# Tuning a minibinder against a Maricaulis acetyltransferase

The starting design was a helical minibinder of 88 residues, set against a GCN5-related N-acetyltransferase from Maricaulis.

Target sequence: MTPKAEAVGPSSAEALAALHARCFPHGWTAREIGSLLNLPGCIGLACRVDGQFVALALFRQALDEAELLTLATEPDFRRRGLADIILTSGETRLCDQGVARIFLEVSEKNPAAAALYKRAGYGEIARRKDYYRDGSDARVLEKWLRKDGQTGP

Starting binder: SAALEALRRRARRRFGGEVERRFAEEERRLRREGVDPEDREAFVARVYREALHELSRTGIKDEELRALDRNVEEELRAARFLKSLPRQ

Co-folded model of the target and the binder:
């Protein structure tokens, strides 16, 4: 049975932060995730397995654009397509809400994430020099979303 | 951020190139003063907000201008919060 992406809100912040901390060395706190989920335009999506969150994506929409703020997959559940599922679900929801393109930033020193986004159709449009504490650049990636049937017979 | 860029594009469509020229001039001034690139975005958004305010004072009032001003302030608050998070 393939996990489905579900919308999540601030009431799940503690469980989402626990997942985020298992995925990143400097995971965001429950307070920070709760605050993110309360920002105007924020959309949180997660997947569950056996009642536990194993994947999380946070997007923020502003007008016809959005940013992917984080994409986390439980280490033991990687390489099962969960990141693709949750990313695609978020892109579809954003497109239905009028978003034309999504932006994100990824460390130049994170090739696994870069490969995921490239497979998902993101392309590099810019760099932010010395963006991270270690002096590395952020790669700014962009994806244009497609709408079916919006103008056709 | 993407949100700020979207606000800039909308303002350009609505008010033409004069707003964009003033925006570019202020961005160059901040760069000459050595302001950090990320802080430059915050300062430029503030200057853009001031330019909108000046347009409202010329006797041309627009509900759309007030909505844009509110959006810029909201985006600045969000940008500061997002900047405070550990970068992944």
């Amino acid at each position: 049975m393939t996990p489905k992406a579900e919308a999540v809100g601030p009431s799940s912040a503690e469980a989402l932060a626990a997942l985020h901390a298992r995925c990143f060395p400097h995971g965001w706190t429950a307070r920070e995730i709760g605050s993110l989920l309360n920002l105007p335009g924020c959309i949180g999506l997660a997947c569950r397995v056996d009642g536990q969150f194993v994947a999380l994506a946070l997007f923020r929409q502003a007008l016809d654009e959005a940013e992917l703020l984080t994409l986390a997959t439980e280490p033991d559940f990687r390489r099962r397509g969960l990141a693709d599922i949750i990313l695609t679900s978020g892109e579809t929801r954003l497109c239905d809400q009028g978003v034309a393109r999504i932006f994100l930033e990824v460390s130049e020193k994170n090739p696994a994430a870069a490969a995921l986004y490239k497979r998902a159709g993101y392309g590099e449009i810019a760099r932010r020099k010395d963006y991270y504490r270690d002096g590395s650049d952020a790669r700014v990636l962009e994806k244009w979303l497609r709408k079916d049937g919006q103008t056709g017979p | 951020s993407a949100a700020l860029e979207a606000l800039r594009r909308r303002a350009r469509r609505r008010f033409g190139g004069e707003v964009e020229r003033r925006f570019a001039e202020e961005e160059r001034r901040l760069r000459r003063e050595g302001v950090d690139p990320e802080d430059r975005e915050a300062f430029v958004a503030r200057v853009y907000r001031e330019a909108l305010h000046e347009l409202s004072r010329t006797g041309i009032k627009d509900e759309e201008l007030r909505a844009l001003d509110r959006n810029v302030e909201e985006e600045l608050r969000a940008a500061r919060f997002l900047k405070s998070l550990p970068r992944q």

All structures and changes in binding described here were computed, not measured at the bench.

The binder leaned mostly on its fourth helix and the tail beyond it. Its Phe81 lay across the target's Glu32, Ser35, Leu36 and Leu39, while the tail, Leu85 to Gln88, ran among target aromatics including Trp28, Tyr131 and Tyr132. Salt bridges linked binder Arg9, Glu41 and Glu75 to target Glu65, Arg128 and Arg60, respectively.

Each mutant was made from the best binder so far, the incumbent, and compared with it. Residues are the binder's unless assigned to the target.

## 1. p.Ala6Glu, p.Leu85Asn and p.Arg87Val

Ala6, in helix 1, grazed target Ala62 and Glu65. In the tail, Leu85 rested on target Trp28, Glu32 and Leu36, and Arg87 lay against target Tyr131 and Tyr132, hydrogen-bonding to the former's backbone. Predicted binding for this mutant was worse than the incumbent's.

No reliable pose emerged. Asparagine is a poor stand-in for leucine on a greasy surface, and valine's side chain cannot hydrogen-bond, so either tail substitution could have contributed.

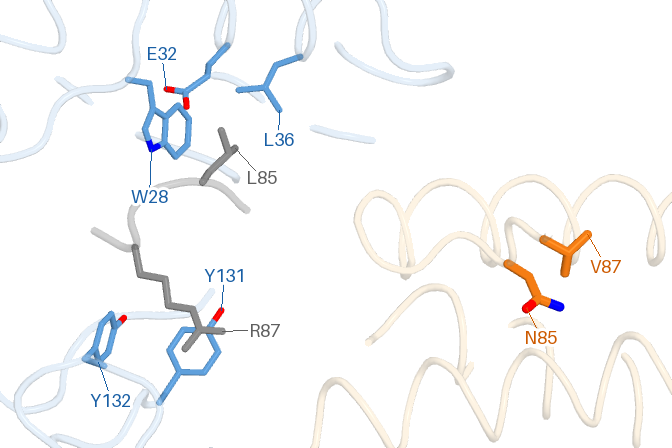
The p.Arg87Val and p.Leu85Asn substitutions laid onto the earlier pose by target Trp28, Leu36, Tyr131 and Tyr132, with old side chains gray, new ones orange and target residues blue. Here and below, any dashes link polar atoms that lie close in one sampled model; the description keeps to bonds found in a majority of the models.

## 2. p.Glu41Phe, p.Leu82Ser and p.Leu85Pro

Glu41, in helix 3, paired with target Arg128; Leu82, in helix 4, touched target Leu69; and Leu85 covered the patch around target Trp28. In silico, affinity declined relative to the incumbent.

The mutant could not be placed with confidence. Giving up a salt bridge and two leucines together probably removed too much support.

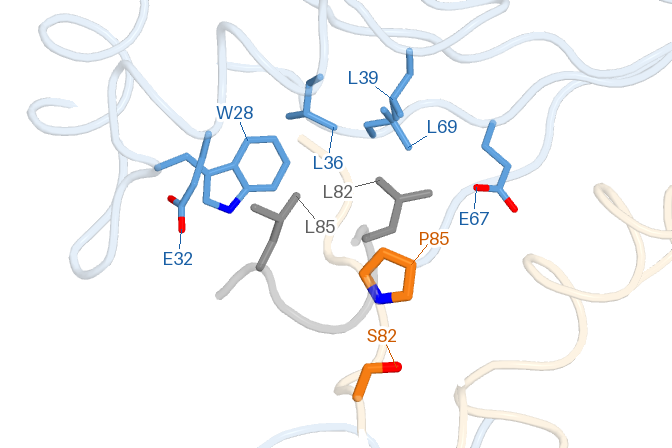
The p.Leu85Pro and p.Leu82Ser substitutions on the earlier pose, with target Trp28, Leu36 and Leu69.

## 3. p.Ala45Arg, p.Glu74Ile, p.Phe81Ile and p.Gln88Leu

Ala45 in helix 3 and Glu74 in helix 4 had no steady partners. Phe81 covered the target's Leu36 patch, and Gln88 sat against target His20, Phe24 and Trp28, with a hydrogen bond to the backbone of target His26. The predicted effect on binding was positive, and all four substitutions were carried forward.

Ile74 reached target Pro40, Ile81 kept the old contacts except target Glu32, and Ala78 settled onto target Leu39. Leu88 retained the packing without the hydrogen bond, while Arg45 found no steady partner. A better hydrophobic fit along helix 4 seemed plausible, though no substitution was isolated.

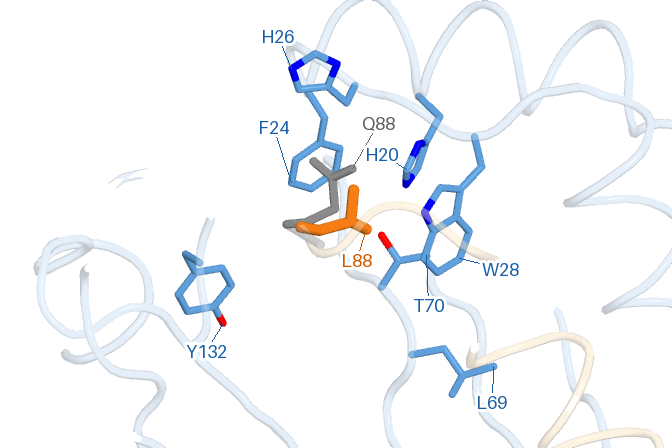
The p.Gln88Leu substitution among target His20, Phe24, His26 and Trp28.

## 4. p.Ala2Asn, p.Ile74Thr, p.Leu85Gly and p.Leu88Ile

Ala2, in helix 1, brushed target Glu67, Ile74 met target Pro40, and Leu85 and Leu88 both touched target Trp28. When binding was modelled, the result was a loss relative to the incumbent.

The pose was uncertain. Glycine at 85 would strip away a packing side chain and loosen the tail, although the other substitutions may have shared the blame.

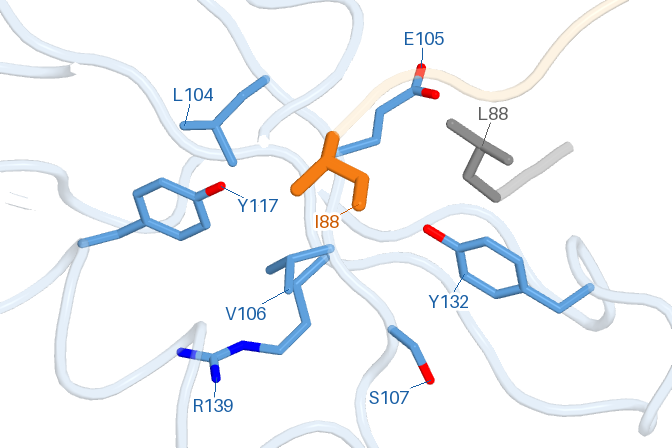
The p.Leu88Ile substitution laid onto the earlier pose, with target Leu104, Glu105, Tyr117 and Tyr132.

## 5. p.Glu26Phe, p.Glu50Leu and p.His53Arg

Glu26 sat in helix 2, and Glu50 and His53 in helix 3, none in steady contact with the target. Against the incumbent, this mutant won on predicted affinity by a wide margin and replaced it.

The binder shifted. Leu50 packed against target Leu63, which Ala6 let go, and Arg53 formed a salt bridge with target Asp64. Asp39 gained another with target Arg128, while Phe26 made no steady contact. Recruiting helix 3 apparently outweighed two new like-charge approaches, Asp39 to target Glu105 and Arg46 to target Arg60.

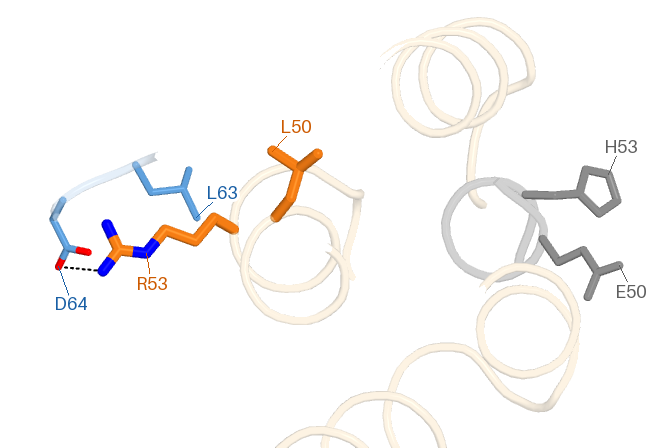
The p.His53Arg and p.Glu50Leu substitutions by target Leu63 and Asp64, with the old binder laid onto the new pose.

## 6. p.Asp39Tyr, p.Ile74Met, p.Glu75Phe and p.Leu88Phe

Asp39 and Glu75 paired with target Arg128 and Arg60, Ile74 touched target Pro40, and Leu88 occupied the target's aromatic site of His20, Phe24 and Trp28. Computed binding was far worse than the incumbent's.

No dependable pose remained. Trading two salt-bridging carboxylates for aromatic rings was a likely cost, perhaps compounded by the bulk at 88.

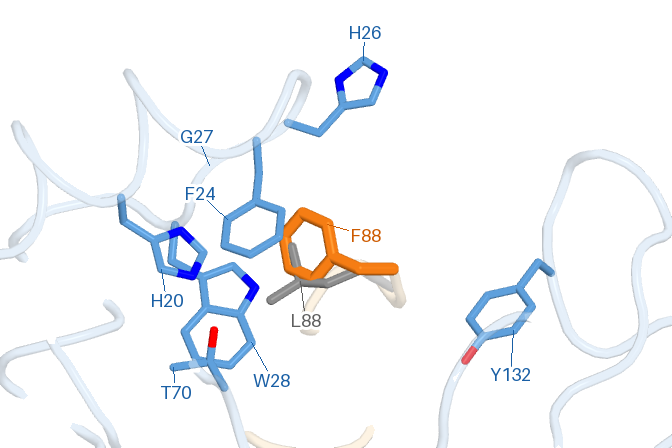
The p.Leu88Phe substitution near target His20, Phe24 and Trp28.

## 7. p.Leu50Trp, p.Arg87Tyr and p.Leu88Glu

Leu50 rested on target Leu63, Arg87 on target Tyr131 and Tyr132, and Leu88 in the aromatic site. In silico, affinity fell steeply relative to the incumbent.

Trp50 only skimmed target Leu63, and Glu88 kept just a glancing contact with target Phe24. Tyr87 still met the tyrosines but lost the backbone hydrogen bond. All three sites looked poorer, and a carboxylate was probably ill suited to lying among rings.

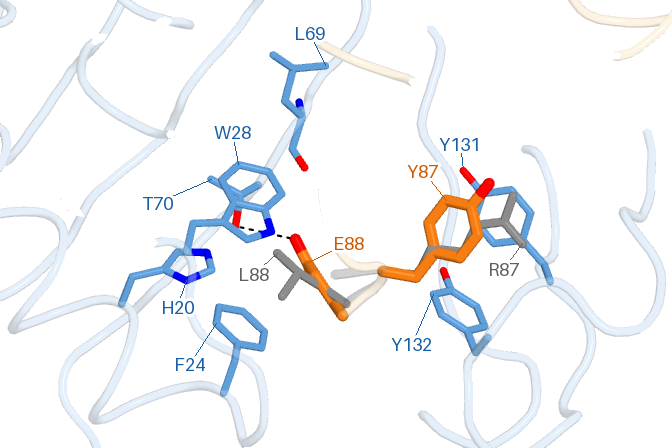
The p.Leu88Glu and p.Arg87Tyr substitutions with target Phe24, Trp28, Tyr131 and Tyr132.

## 8. p.Glu54Met

Glu54, in helix 3, had no lasting contact with the target. The modelled effect on binding was positive, and Met54 was kept.

Methionine made no steady contact either, so the contacts did not explain the gain. Removing negative charge from the helix facing target Asp64 and Glu65 may have helped, but that was conjecture.

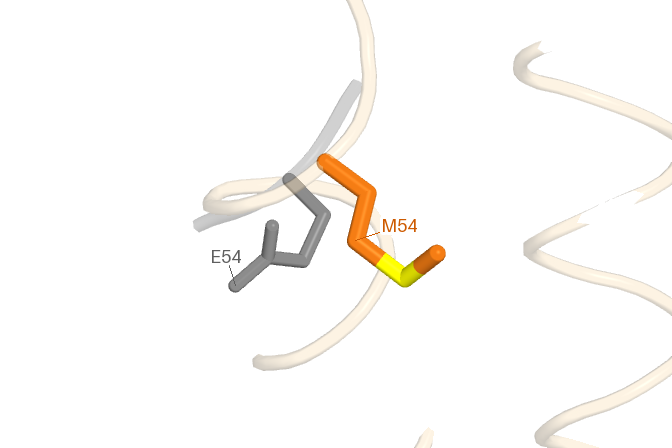
The p.Glu54Met substitution, with no target residue near enough to draw.

## 9. p.Glu38Leu, p.Asp39Asn and p.Arg87Met

Glu38 and Asp39, in helix 3, both formed salt bridges with target Arg128, and Arg87 held the backbone of target Tyr131. For predicted binding, the result was a large loss relative to the incumbent.

Leu38 still touched target Arg128 and Asn39 hydrogen-bonded to it, while Met87 kept only the tyrosine packing. Neutral contacts seemingly could not replace the charged ones.

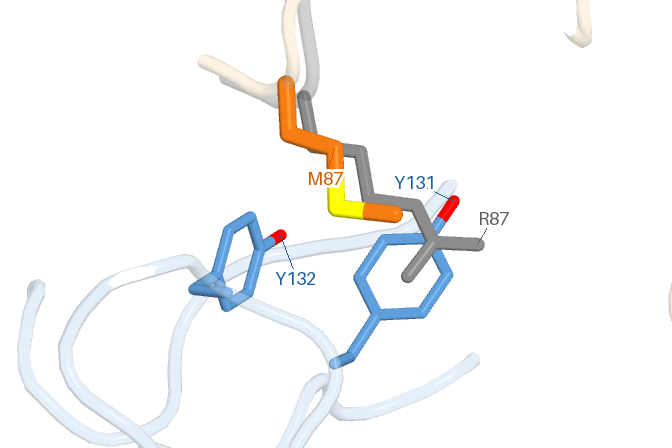
The p.Arg87Met substitution against target Tyr131 and Tyr132.

## 10. p.Asp36Leu, p.Arg77Val and p.Ala78Val

Asp36, in the loop before helix 3, also paired with target Arg128, while Arg77 and Ala78 in helix 4 lay against target Leu39. This mutant lost heavily to the incumbent on computed affinity.

Its placement was unresolved. Besides removing a bridging carboxylate, it put two β-branched residues side by side, which may have strained the helix or crowded the interface.

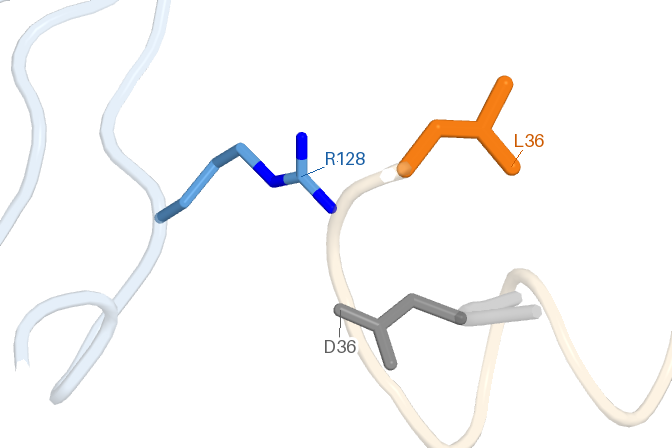
The p.Asp36Leu substitution on the earlier pose, beside target Arg128.

## 11. p.Arg53Ser, p.Glu75Gly and p.Leu85Gln

In this incumbent, Arg53 leaned on target Leu63, Glu75 paired with target Arg60, and Leu85 covered target Trp28, Glu32 and Leu36. Binding was expected to be far worse than the incumbent's.

There was no trustworthy pose to inspect. Three separate patches were presumably weakened at once, and glycine may also have softened helix 4.

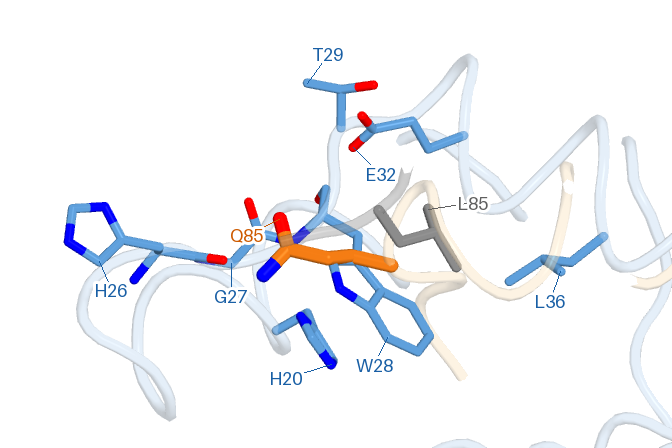
The p.Leu85Gln substitution on the earlier pose, with target Trp28, Glu32 and Leu36.

## 12. p.Arg53Lys

Here Arg53, resting on target Leu63, was changed alone. In silico, affinity was on par with the incumbent, which stayed.

Lys53 only grazed that leucine, suggesting that neither close packing nor the guanidinium was essential when the side chain remained long and positive.

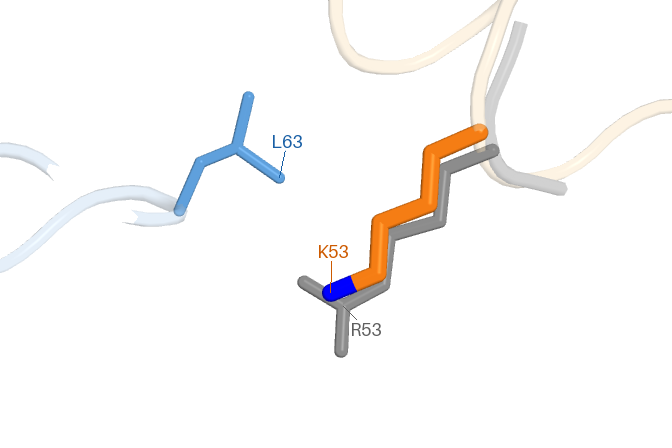
The p.Arg53Lys substitution beside target Leu63.

## 13. p.Arg77Lys

Arg77 lay along target Leu39. The predicted effect on binding was neutral, and arginine was retained.

Lys77 made the same contact, probably because both residues offer an aliphatic stem to the leucine.

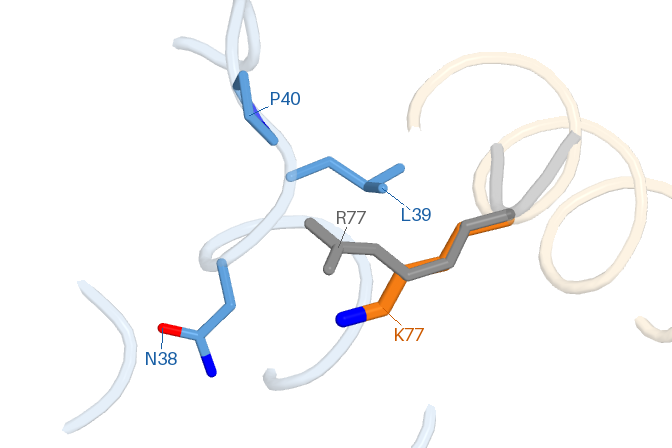
The p.Arg77Lys substitution with target Asn38, Leu39 and Pro40.

## 14. p.Glu38Gln, p.Arg49Glu and p.Leu88Trp

Glu38 paired with target Arg128, and Leu88 filled the aromatic site. Arg49, in helix 3, touched target Leu63 and bridged target Asp64 and Glu65. Modelled binding showed a loss relative to the incumbent.

Gln38 hydrogen-bonded to target Arg128, and Glu49 kept its packing but neither salt bridge, although Arg45 picked up target Glu65. Trp88 moved onto target Phe24, Pro25 and His26, and Arg87 bonded to target Tyr131 without holding its backbone. Charge reversal beside an acidic patch and an oversized terminal residue were both plausible costs.

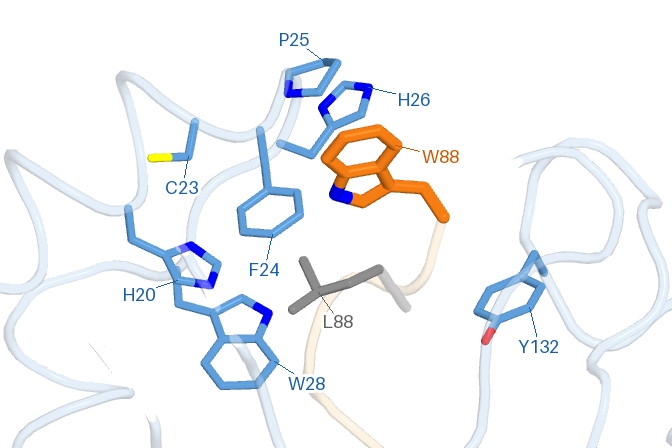
The p.Leu88Trp substitution among target Phe24, Pro25, His26 and Trp28.

## 15. p.Ala78Ile

Ala78 presented its methyl group to target Leu39. Against the incumbent, the mutant lost badly on predicted affinity.

Ile78 touched target Arg60 as well as Leu39, but Asp36, Arg46 and Arg49 lost their respective contacts with target Arg128, Ala62 and Leu63. The larger side chain probably acted as a wedge, easing helix 3 off the surface.

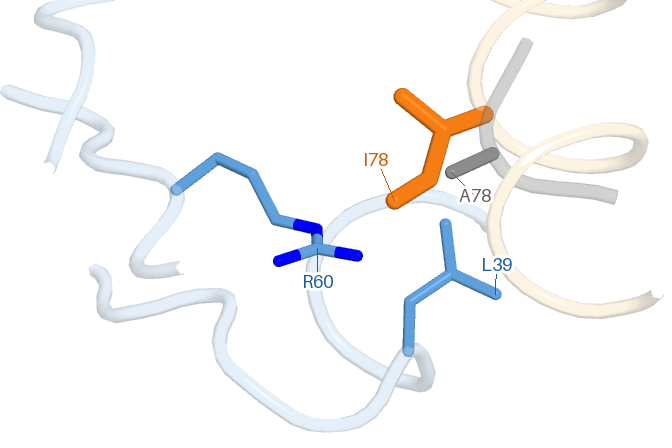
The p.Ala78Ile substitution with target Leu39 and Arg60.

## 16. p.Leu88Phe

Leu88, against target His20, Phe24 and Trp28, was now changed alone. Predicted binding was worse than the incumbent's.

Phe88 touched the same residues, but Arg87 lost its hydrogen bond to the backbone of target Tyr131. Accommodating the ring may have nudged the tail out of position.

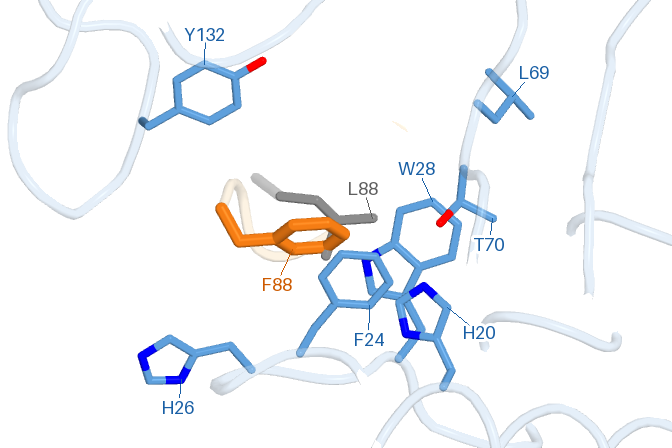
The p.Leu88Phe substitution amid target His20, Phe24, Trp28 and Tyr132.

## 17. p.Leu88Gln

This substitution returned Leu88, in the same aromatic site, to the original glutamine. In silico, affinity was level with the incumbent, so leucine stayed.

Gln88 kept the packing and regained the hydrogen bond to the backbone of target His26, perhaps offsetting its greater polarity. The tie hinted that mutant 3 owed its gain to its other substitutions, although the background had since changed.

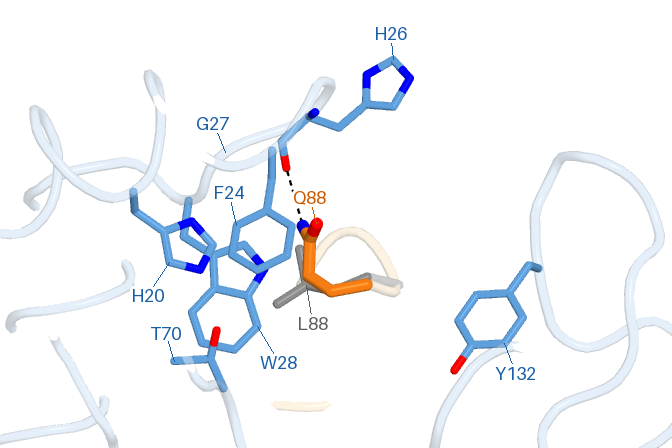
The p.Leu88Gln substitution with target His20, Phe24, His26 and Trp28.

## The final design and what the target wants

The best design was mutant 8, with a confidently modelled interface and predicted binding far better than the start's. It carried p.Glu26Phe, p.Ala45Arg, p.Glu50Leu, p.His53Arg, p.Glu54Met, p.Glu74Ile, p.Phe81Ile and p.Gln88Leu.

Final binder: SAALEALRRRARRRFGGEVERRFAEFERRLRREGVDPEDREAFVRRVYRLALRMLSRTGIKDEELRALDRNVEIELRAARILKSLPRL

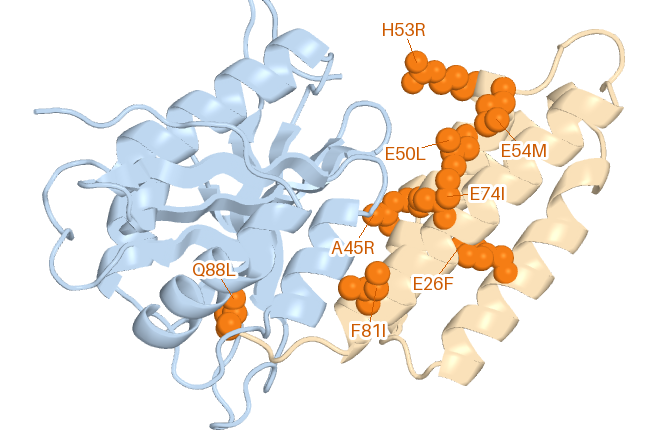
The final complex, with the target pale blue, the binder pale orange and side chains that differ from the start as orange spheres.

The predictions favored a close hydrophobic fit along helix 4 and the tail: Ile74 on target Pro40, Ile81 on target Leu36 and Leu39, Leu82 on target Leu69, and Leu85 and Pro86 on target Trp28. Small alanine suited position 78 far better than isoleucine. Position 88 accepted leucine or glutamine, whereas phenylalanine did worse. Every mutant that replaced Leu85, or Arg87 with its bond to target Tyr131, fared worse, though neither was changed alone.

Elsewhere they favored complementary charges: acids at 36, 38 and 39 around target Arg128, Glu75 opposite target Arg60, and Arg49 facing target Asp64 and Glu65, with Leu50 alongside on target Leu63. That evidence also came from combined substitutions. Single changes showed that lysine served as well as arginine at 53 and 77, and that methionine beat glutamate at 54 without steady contact.

What the predictions discouraged was neutralizing those salt bridges, shrinking Leu85 or making it polar, and adding bulk at 78 or 88, where a larger side chain kept its local contacts but cost the binder others elsewhere.